The target is the 4Fe-4S single cluster domain-containing protein from Clostridium perfringens.

Target sequence: MEIDRIIFPINTLGLGDRVGIWTVGCPRRCFNCSNPELQQSNINSNINILNIIAALVPHKDKIQGVTLTGGDPFFQKEELSKLLSQIYENITKDIIVFTGYRLEELIEKNDKYINNSLDKISVLIDGEYREELNDGVGIRGSSNQRICVLNKEYYEVYKDAHLWERKVQNVFYRNNSMHIGIPIKYDNSDRL

Starting binder: MEEDKTIEELAEEIMEETAEGIELLGPLFFFPHEVEMPDGRTIQFFLRKLGDEIEVEAVDTDTEETVAIFRLRREGSKLKLERIQ

Backbone model:
Amino acid sequence: MEIDRIIFPINTLGLGDRVGIWTVGCPRRCFNCSNPELQQSNINSNINILNIIAALVPHKDKIQGVTLTGGDPFFQKEELSKLLSQIYENITKDIIVFTGYRLEELIEKNDKYINNSLDKISVLIDGEYREELNDGVGIRGSSNQRICVLNKEYYEVYKDAHLWERKVQNVFYRNNSMHIGIPIKYDNSDRL
Amino acid sequence: MEEDKTIEELAEEIMEETAEGIELLGPLFFFPHEVEMPDGRTIQFFLRKLGDEIEVEAVDTDTEETVAIFRLRREGSKLKLERIQ
Repeated sequence: MEIDRIIFPINTLGLGDRVGIWTVGCPRRCFNCSNPELQQSNINSNINILNIIAALVPHKDKIQGVTLTGGDPFFQKEELSKLLSQIYENITKDIIVFTGYRLEELIEKNDKYINNSLDKISVLIDGEYREELNDGVGIRGSSNQRICVLNKEYYEVYKDAHLWERKVQNVFYRNNSMHIGIPIKYDNSDRL
Repeated sequence: MEEDKTIEELAEEIMEETAEGIELLGPLFFFPHEVEMPDGRTIQFFLRKLGDEIEVEAVDTDTEETVAIFRLRREGSKLKLERIQ
């Protein structure tokens, strides 16, 4: 599977200390993509899914959830299905996936890999990121996106996630930094 | 935080926790650890493979200054974490 990065822990893309997985590739050449650098394949990013699981299993007791984002995880639908099955079985059921697709579009495809992926996802954050609709709240990028709780066990956990305060996590290393989280709205107002 | 640990002891723990992940995933795996020190500083530990070397970097998150760098060294048949900064 083509992966840009894996980060543990992250605390800005869902509840608790989570594993973040950024996938490569997007089915759309969208102008509003929040990660435009991840729209194209990078051959140096191809990772064996079983190696991802082997790296995570020693930390299982500390992993409170897994979040998939980056490009669009459904761009690699067959590999996504395998990865989500492995995470679900071996790590956690608290699985969040960000996608530019609508849930209805994914269901209408009636694809065996997409259907299996939807069966493993607890929360789907669906719809295109639109910078002009970034309202500065919740774990969705913009107000047109939805927080779809697909696993009823997580409804009480995520029912108000559209109201959560946004955070940014900073990772510092030699001559570099990474900023992990949903972008703060670039508004001309006195917002926080 | 039930134990007061040195930066050196914390760096060894981070290395022990992440070395297998770095071996399996290489430069794509990031394992940042923040620890609140007894002196009130928040120190981020970051383990990374840089070419053939593995480094642990400790950064004060408030000042963004590097407080220590450690490098994994082979000493005969053993691996040892050496402070280089």

The structures and binding effects on this page are all computed estimates, and only experiments could confirm them.

## Round 1: Phe29Tyr/Gln44Ser

The modeled complex suggests that Phe29Tyr/Gln44Ser, versus the running best (here the starting binder), greatly loosens binding to the target. Phe29, on the binder's first strand, had rested against the target's Ile6. Gln44, on the second strand, had touched Val171 and used its side chain to hydrogen-bond the backbone of Phe172. The double mutant could not be placed reliably on the target, so its new contacts are unknown. Serine is probably too short to replace the glutamine's reach, but the two mutations were not separated. The starting binder stayed the running best.

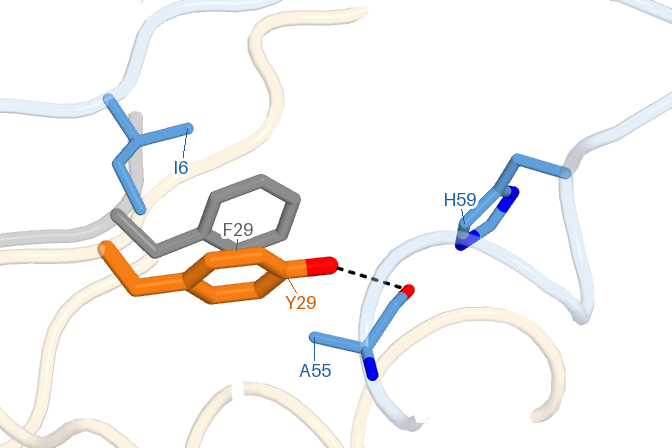
Close-up of Phe29Tyr near the target's Ile6, Ala55 and His59, with the old side chain in gray, the new one in orange and the target's residues in blue. Each close-up shows one of several predicted models, with close polar atoms joined by dashes; a bond that most other predictions lack is treated as absent in the text.

## Round 2: Leu25Phe/Glu57Met

If the binder takes on Leu25Phe/Glu57Met, its engagement with the target will likely be badly impaired. Leu25 sits on helix 1, where it had nestled against the target's Asn51, Ile52 and Ala55. Glu57, on strand 3, had lain against Tyr173 and Arg174, its side chain hydrogen-bonded to the backbone of Arg174. No dependable placement came out for the variant. Methionine has no charge and cannot make glutamate's hydrogen bond, which may be part of the loss; the share due to the bulkier Phe25 is unknown. The running best did not change.

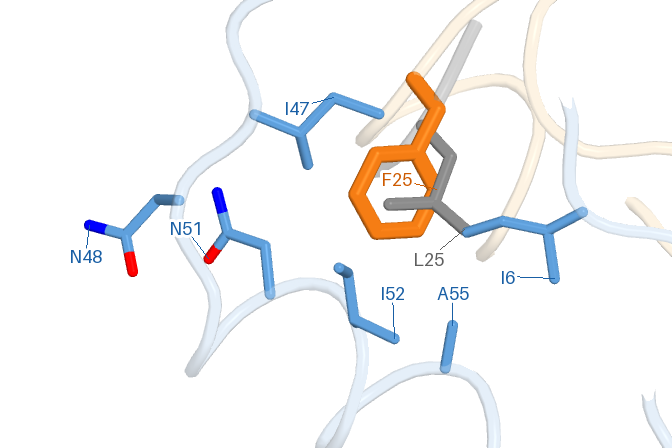
Close-up of Leu25Phe with the target's Ile6, Ile47, Asn48, Asn51, Ile52 and Ala55.

## Round 3: Leu28Val/Arg48Tyr/Glu57Gly

It seems that the Leu28Val/Arg48Tyr/Glu57Gly variant would bind the target less strongly than the running best. Leu28, in the loop after helix 1, had paired backbone to backbone with the target's Ile6 and touched Ser45 and Ile47; Val28 kept only a contact with Ile6. Residue 48, on strand 2, was marginal before and after. Gly57 lost all steady contact with the target, as expected of a residue with no side chain. The whole binder also shifted, and Glu17 gave up its backbone hydrogen bond to His59, so the loss can't be pinned on one mutation. The starting binder was kept.

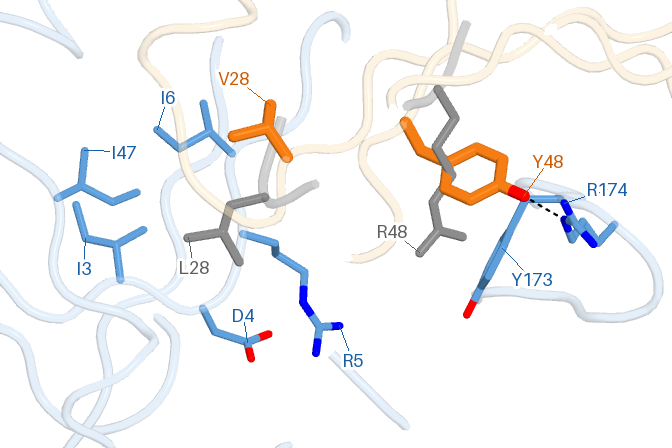
Close-up of Leu28Val and Arg48Tyr with the target's Ile3, Asp4, Arg5, Ile6, Ile47, Tyr173 and Arg174.

## Round 4: Phe30Leu

Predicted outcome of Phe30Leu: it stabilizes the complex with the target. Residue 30 lies on strand 1, where its backbone pairs with the target's Ile6 and Phe8 while its side chain meets Arg5, Ile7 and Met178. Leucine kept every one of these contacts. The only listed gain was elsewhere, where the binder's Arg48 now lay against Tyr173. Leucine is smaller than phenylalanine and still greasy, so it may simply fit better here, though the contacts alone don't prove it. Phe30Leu was carried forward as the new running best.

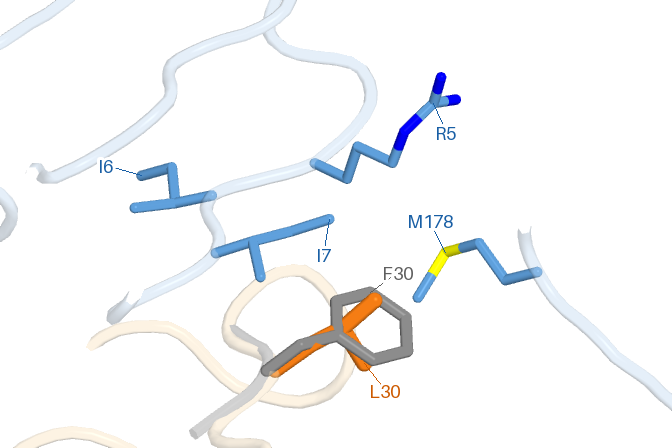
Close-up of Phe30Leu with the target's Arg5, Ile6, Ile7 and Met178.

## Round 5: Glu57Ala

The Glu57Ala variant of this binder is predicted to be a weaker binder than the running best. This round tested position 57 alone. Glutamate had touched the target's Tyr173 and Arg174 and hydrogen-bonded the backbone of Arg174 through its side chain; alanine reached nothing steadily. Nearby, Arg48 lost its contact with Tyr173, while Gln44 gained a side-chain hydrogen bond to the backbone of Asn170. That gain evidently did not make up the difference. The likely reason is that alanine is too short and has no polar group to offer. Glu57 stayed.

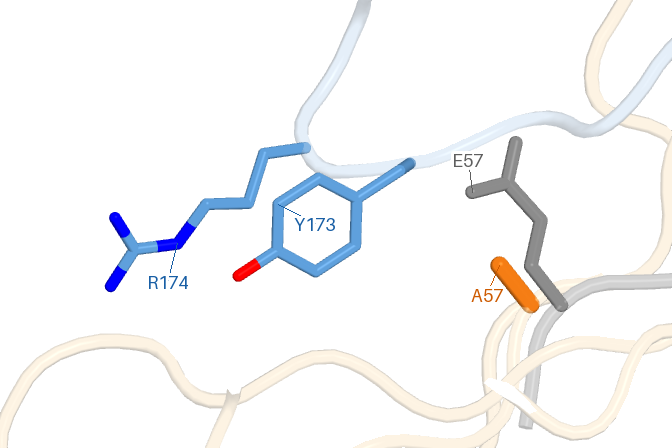
Close-up of Glu57Ala with the target's Tyr173 and Arg174.

## Round 6: Gln44Met/Glu57Phe

The modeled complex suggests that Gln44Met/Glu57Phe, versus the running best, loosens binding to the target by a wide margin. Both positions had supplied side-chain hydrogen bonds to the target's backbone, Gln44 at Phe172 and Glu57 at Arg174. Neither methionine nor phenylalanine can make such a bond, which plausibly explains the drop. The variant had no trustworthy placement, so this remains an inference. The running best stood.

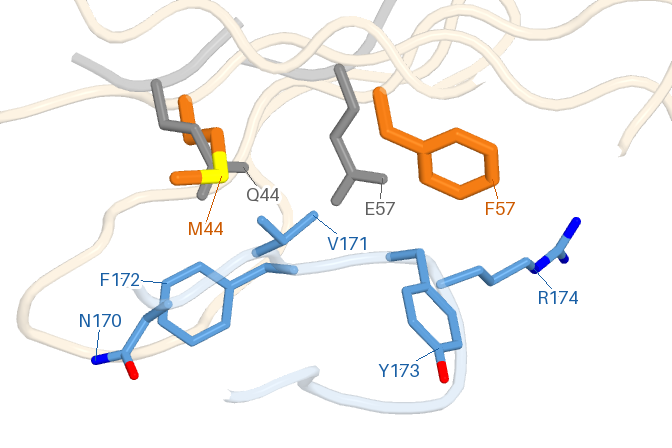
Close-up of Gln44Met and Glu57Phe with the target's Asn170, Val171, Phe172, Tyr173 and Arg174.

## Round 7: Leu24Phe/Phe31Tyr

If the binder takes on Leu24Phe/Phe31Tyr, its engagement with the target will likely be severely impaired. Leu24, on helix 1, had touched the target's Ala54 and Ala55; Phe24 touched both and added Asn51. Phe31, on strand 1, had met Phe8 and Pro9, and Tyr31 still did. On paper nothing was lost, so the contacts don't explain the result. It is a useful reminder that a longer contact list need not mean a better predicted binder. Leu24 and Phe31 were retained.

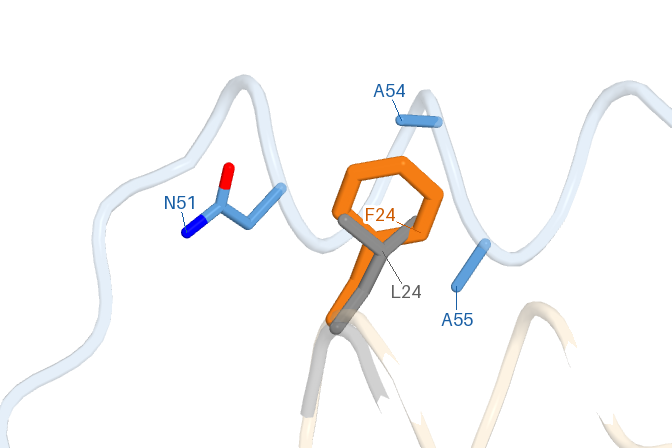
Close-up of Leu24Phe with the target's Asn51, Ala54 and Ala55.

## Round 8: Leu28Asp/Arg48Leu

It seems that the Leu28Asp/Arg48Leu variant would bind the target far less strongly than the running best. Leu28 had paired through its backbone with the target's Ile6 and rested its side chain on Ile47. Arg48 had lain against Tyr173, though close to the like-charged Arg174. The variant's position on the target was too uncertain to read. A negative charge beside greasy Ile47 is a plausible culprit, but the arginine's removal was not tested separately. Both original residues stayed.

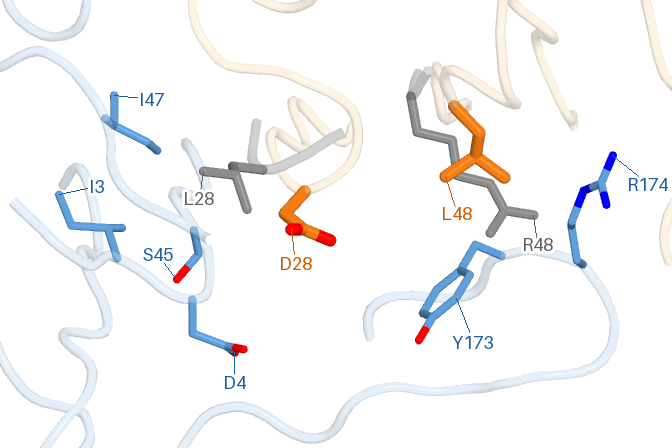
Close-up of Leu28Asp and Arg48Leu with the target's Ile3, Asp4, Ser45, Ile47, Tyr173 and Arg174.

## Round 9: Leu25Asn/Phe29Val/Leu30Met

Predicted outcome of Leu25Asn/Phe29Val/Leu30Met: it strongly destabilizes the complex with the target. Leu25 had been set against the target's Asn51, Ile52 and Ala55, Phe29 against Ile6, and Leu30 against Arg5, Ile7 and Met178. No reliable placement was found for the triple mutant. Polar asparagine is a poor match for Ile52 and Ala55, which may have contributed, but three mutations at once leave the blame shared. The running best was unchanged.

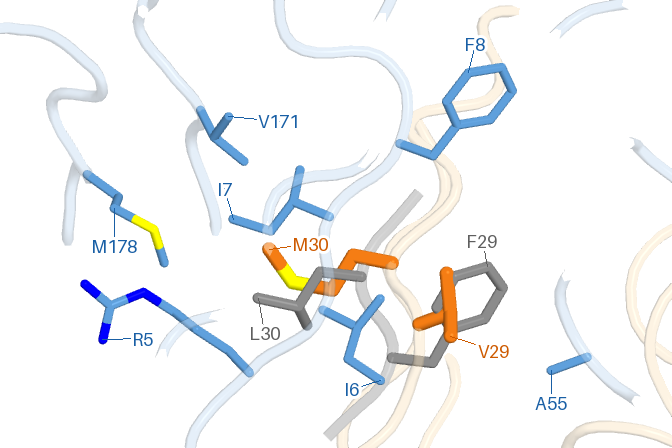
Close-up of Leu30Met and Phe29Val with the target's Arg5, Ile6, Ile7, Phe8, Ala55, Val171 and Met178.

## Round 10: Glu55Phe

The Glu55Phe variant of this binder is predicted to be a far weaker binder than the running best. Glu55, on strand 3, had formed a salt bridge with the target's Arg174, and Phe55 had no steady contact at all. Neighbors rearranged: Leu30 gained Tyr173 but lost Met178, and Phe46 and Arg48 lost Val171 and Tyr173 respectively. With a single mutation the cause is easier to trace, and the missing negative charge opposite Arg174 is the likeliest one. Glu55 was kept.

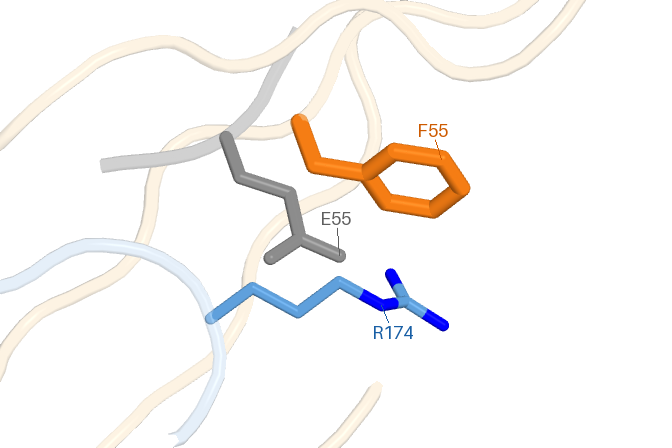
Close-up of Glu55Phe with the target's Arg174.

## Round 11: Leu30Ala/Phe46Tyr/Thr61Ile

The modeled complex suggests that Leu30Ala/Phe46Tyr/Thr61Ile, versus the running best, loosens binding to the target. Ala30 kept the backbone pairing with the target's Ile6 and Phe8 but lost the side-chain contacts with Arg5, Ile7 and Met178. On strand 2, Tyr46 still touched Val171 and Tyr173, as Phe46 had. Ile61, in a loop, gained a contact with Phe172 that threonine had hardly made. Alanine's small size probably cost something at position 30, though the mutations came together. None was carried forward.

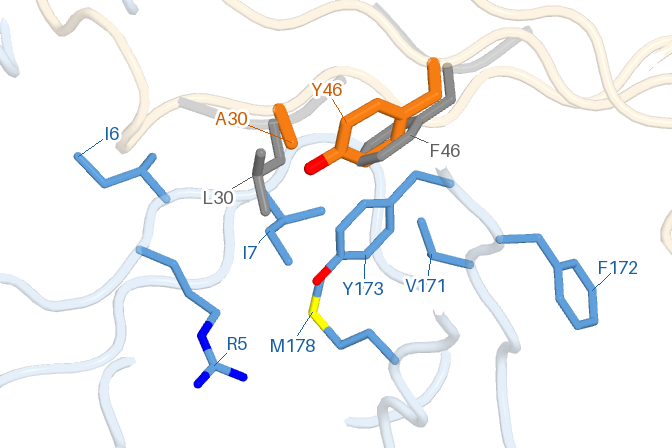
Close-up of Leu30Ala and Phe46Tyr with the target's Arg5, Ile6, Ile7, Val171, Phe172, Tyr173 and Met178.

## Round 12: Glu17Lys/Glu55Gln/Glu64Asp

If the binder takes on Glu17Lys/Glu55Gln/Glu64Asp, its engagement with the target will likely be heavily impaired. On helix 1, Glu17 had bridged to the target's Lys62 and hydrogen-bonded His59 through its backbone. Glu55 had bridged to Arg174, and Glu64, on strand 4, had touched Phe172. The variant could not be positioned with confidence. Lysine would put like charge near Lys62, and glutamine cannot form a salt bridge, so weakened charge pairing is a reasonable guess. All three glutamates stayed.

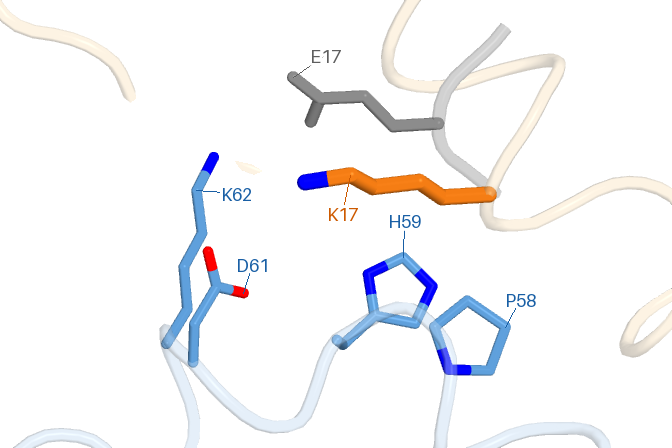
Close-up of Glu17Lys with the target's Pro58, His59, Asp61 and Lys62.

## Round 13: Gln44Tyr/Glu57Asp

It seems that the Gln44Tyr/Glu57Asp variant would bind the target far less strongly than the running best. Gln44 had touched the target's Val171 and bonded to the backbone of Phe172; Glu57 had done the same kind of work at Tyr173 and Arg174. The new placement was unreliable. Aspartate keeps the charge but is shorter, so it may not reach as glutamate does, while tyrosine is much bulkier than glutamine. Which mattered more is unknown. The running best held.

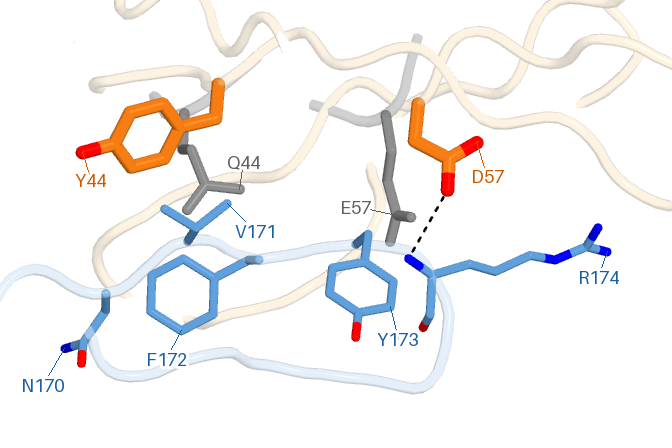
Close-up of Gln44Tyr and Glu57Asp with the target's Asn170, Val171, Phe172, Tyr173 and Arg174.

## Round 14: Gly21Ala/Phe46Leu/Val59Thr

Predicted outcome of Gly21Ala/Phe46Leu/Val59Thr: it stabilizes the complex with the target. Residue 21, on helix 1, stayed at the edge of contact with the target's Ala55. Leu46 touched Val171 and Tyr173 just as Phe46 had, and Thr59, on strand 3, kept valine's contact with Phe172. Elsewhere Leu25 gained Ile6 and Leu30 lost Met178. These small changes don't explain the gain, and no one mutation can claim it. All three joined Phe30Leu in the new running best.

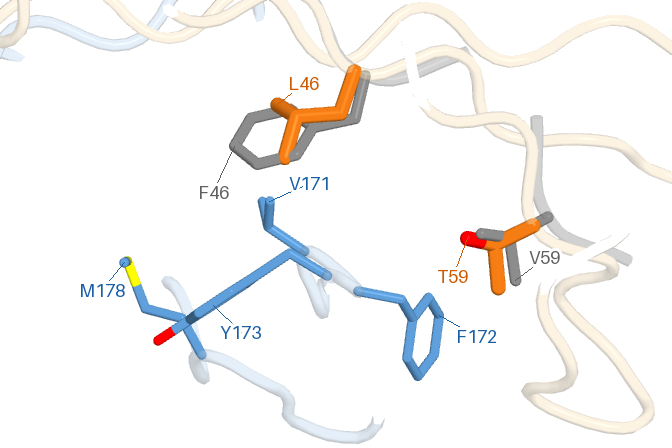
Close-up of Phe46Leu and Val59Thr with the target's Val171, Phe172, Tyr173 and Met178.

## Round 15: Leu28Gln/Phe29Met

The Leu28Gln/Phe29Met variant of this binder is predicted to be a stronger binder than the running best. Leu28 had touched the target's Ile3 and Ile47. Gln28 kept Ile47 and the backbone pairing with Ile6, exchanged Ile3 for Asp4, and added a side-chain hydrogen bond to the backbone of Ser45. Met29 still rested on Ile6. Glutamine's polar, uncharged side chain probably helps here, but the pair was tested together. Both mutations were carried forward.

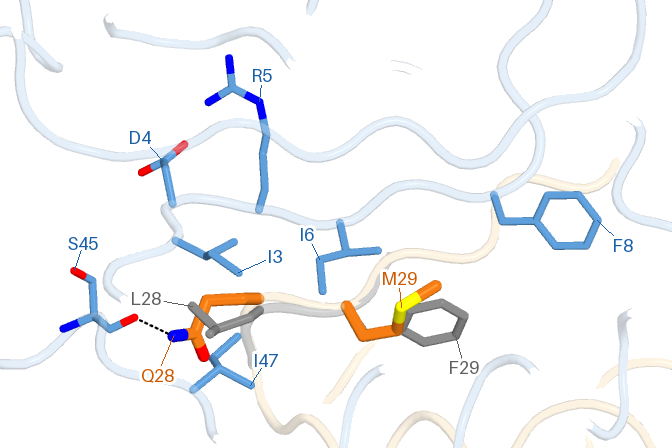
Close-up of Leu28Gln and Phe29Met with the target's Ile3, Asp4, Arg5, Ile6, Phe8, Ser45 and Ile47.

## Round 16: Glu17Gln/Leu25Tyr/Phe31Asp

The modeled complex suggests that Glu17Gln/Leu25Tyr/Phe31Asp, versus the running best, greatly loosens binding to the target. Glu17 had bridged to the target's Lys62, Leu25 had met Asn51, Ile52 and Ala55, and Phe31 had rested on Phe8. The variant had no dependable placement. Charged aspartate is a poor partner for aromatic Phe8, and neutral glutamine gives up the salt bridge; either could contribute. The running best remained.

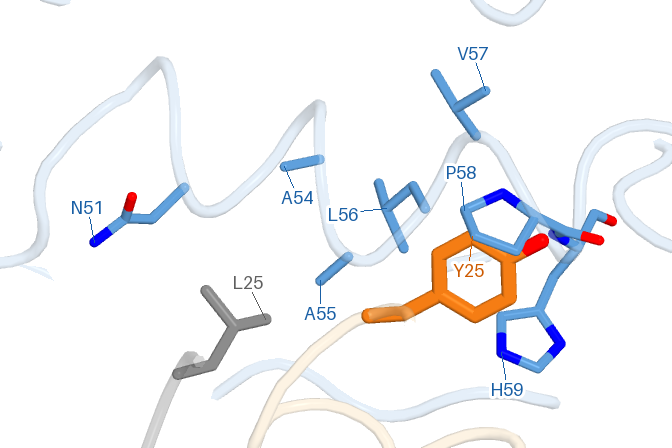
Close-up of Leu25Tyr, with the variant laid onto the earlier design's pose, near the target's Asn51, Ala54, Ala55, Leu56, Val57, Pro58 and His59.

## Round 17: Leu24Val/Leu25Gln/Ile69Gln

If the binder takes on Leu24Val/Leu25Gln/Ile69Gln, its engagement with the target will likely be severely impaired. Val24 kept the target's Ala54 but lost Ala55. Gln25 hardly reached Asn51 and lost Ile52 and Ala55. Gln69, on strand 4, no longer touched Arg174. Pro27 picked up Ile6, Ile47 and Ile52, yet Gln28 lost Asp4 and its bond to the Ser45 backbone. Less greasy surface on helix 1 is the probable reason, with the shares unresolved. The running best was kept.

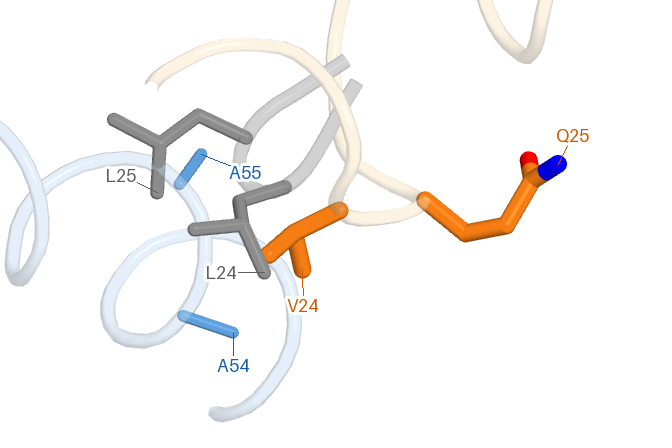
Close-up of Leu25Gln and Leu24Val with the target's Ala54 and Ala55, the old binder laid onto the new pose.

## The best design and what the target wants

The overall best was the round 15 design, which carries Gly21Ala, Leu28Gln, Phe29Met, Phe30Leu, Phe46Leu and Val59Thr and is predicted to bind far more strongly than the starting binder.

Final binder: MEEDKTIEELAEEIMEETAEAIELLGPQMLFPHEVEMPDGRTIQFLLRKLGDEIEVEATDTDTEETVAIFRLRREGSKLKLERIQ

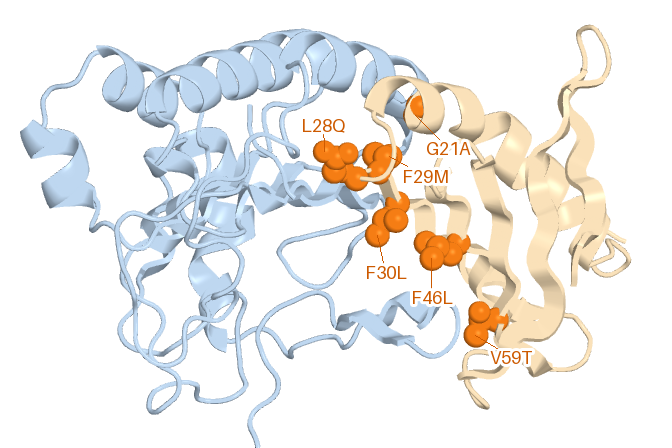
The whole final complex, with the target in pale blue, the binder in pale orange and the side chains that differ from the start as orange spheres.

On helix 1, the predictions favor leucine at 24 and 25 against the target's Asn51, Ile52, Ala54 and Ala55. Larger, smaller or polar replacements there all came in losing combinations. Glu17 suits Lys62; lysine and glutamine fared badly, though never alone.

Along strand 1, the backbone pairing with Ile6 and Phe8 is worth preserving. Leucine at 30 is the clearest gain, since it was tested alone. Glutamine at 28 and methionine at 29 improved the design as a pair, while valine or aspartate at 28 appeared only in losing sets. Phe31 is best left greasy and aromatic, with the caution that even tyrosine sat in a losing pair.

Facing Asn170 to Arg174, the binder needs side chains that hydrogen-bond the target's backbone and carry negative charge. Glu57 has the firmest support: alanine alone weakened the prediction, and glycine, methionine, phenylalanine and aspartate all appeared in losing sets. Glu55 should stay acidic opposite Arg174, as phenylalanine alone was much worse. Gln44 has no proven substitute. Leucine at 46 and threonine at 59 are acceptable, having arrived in a winning trio.

What to avoid, then, is losing the acids near Arg174 and Lys62, putting polar groups at 25, or trusting added contacts by themselves.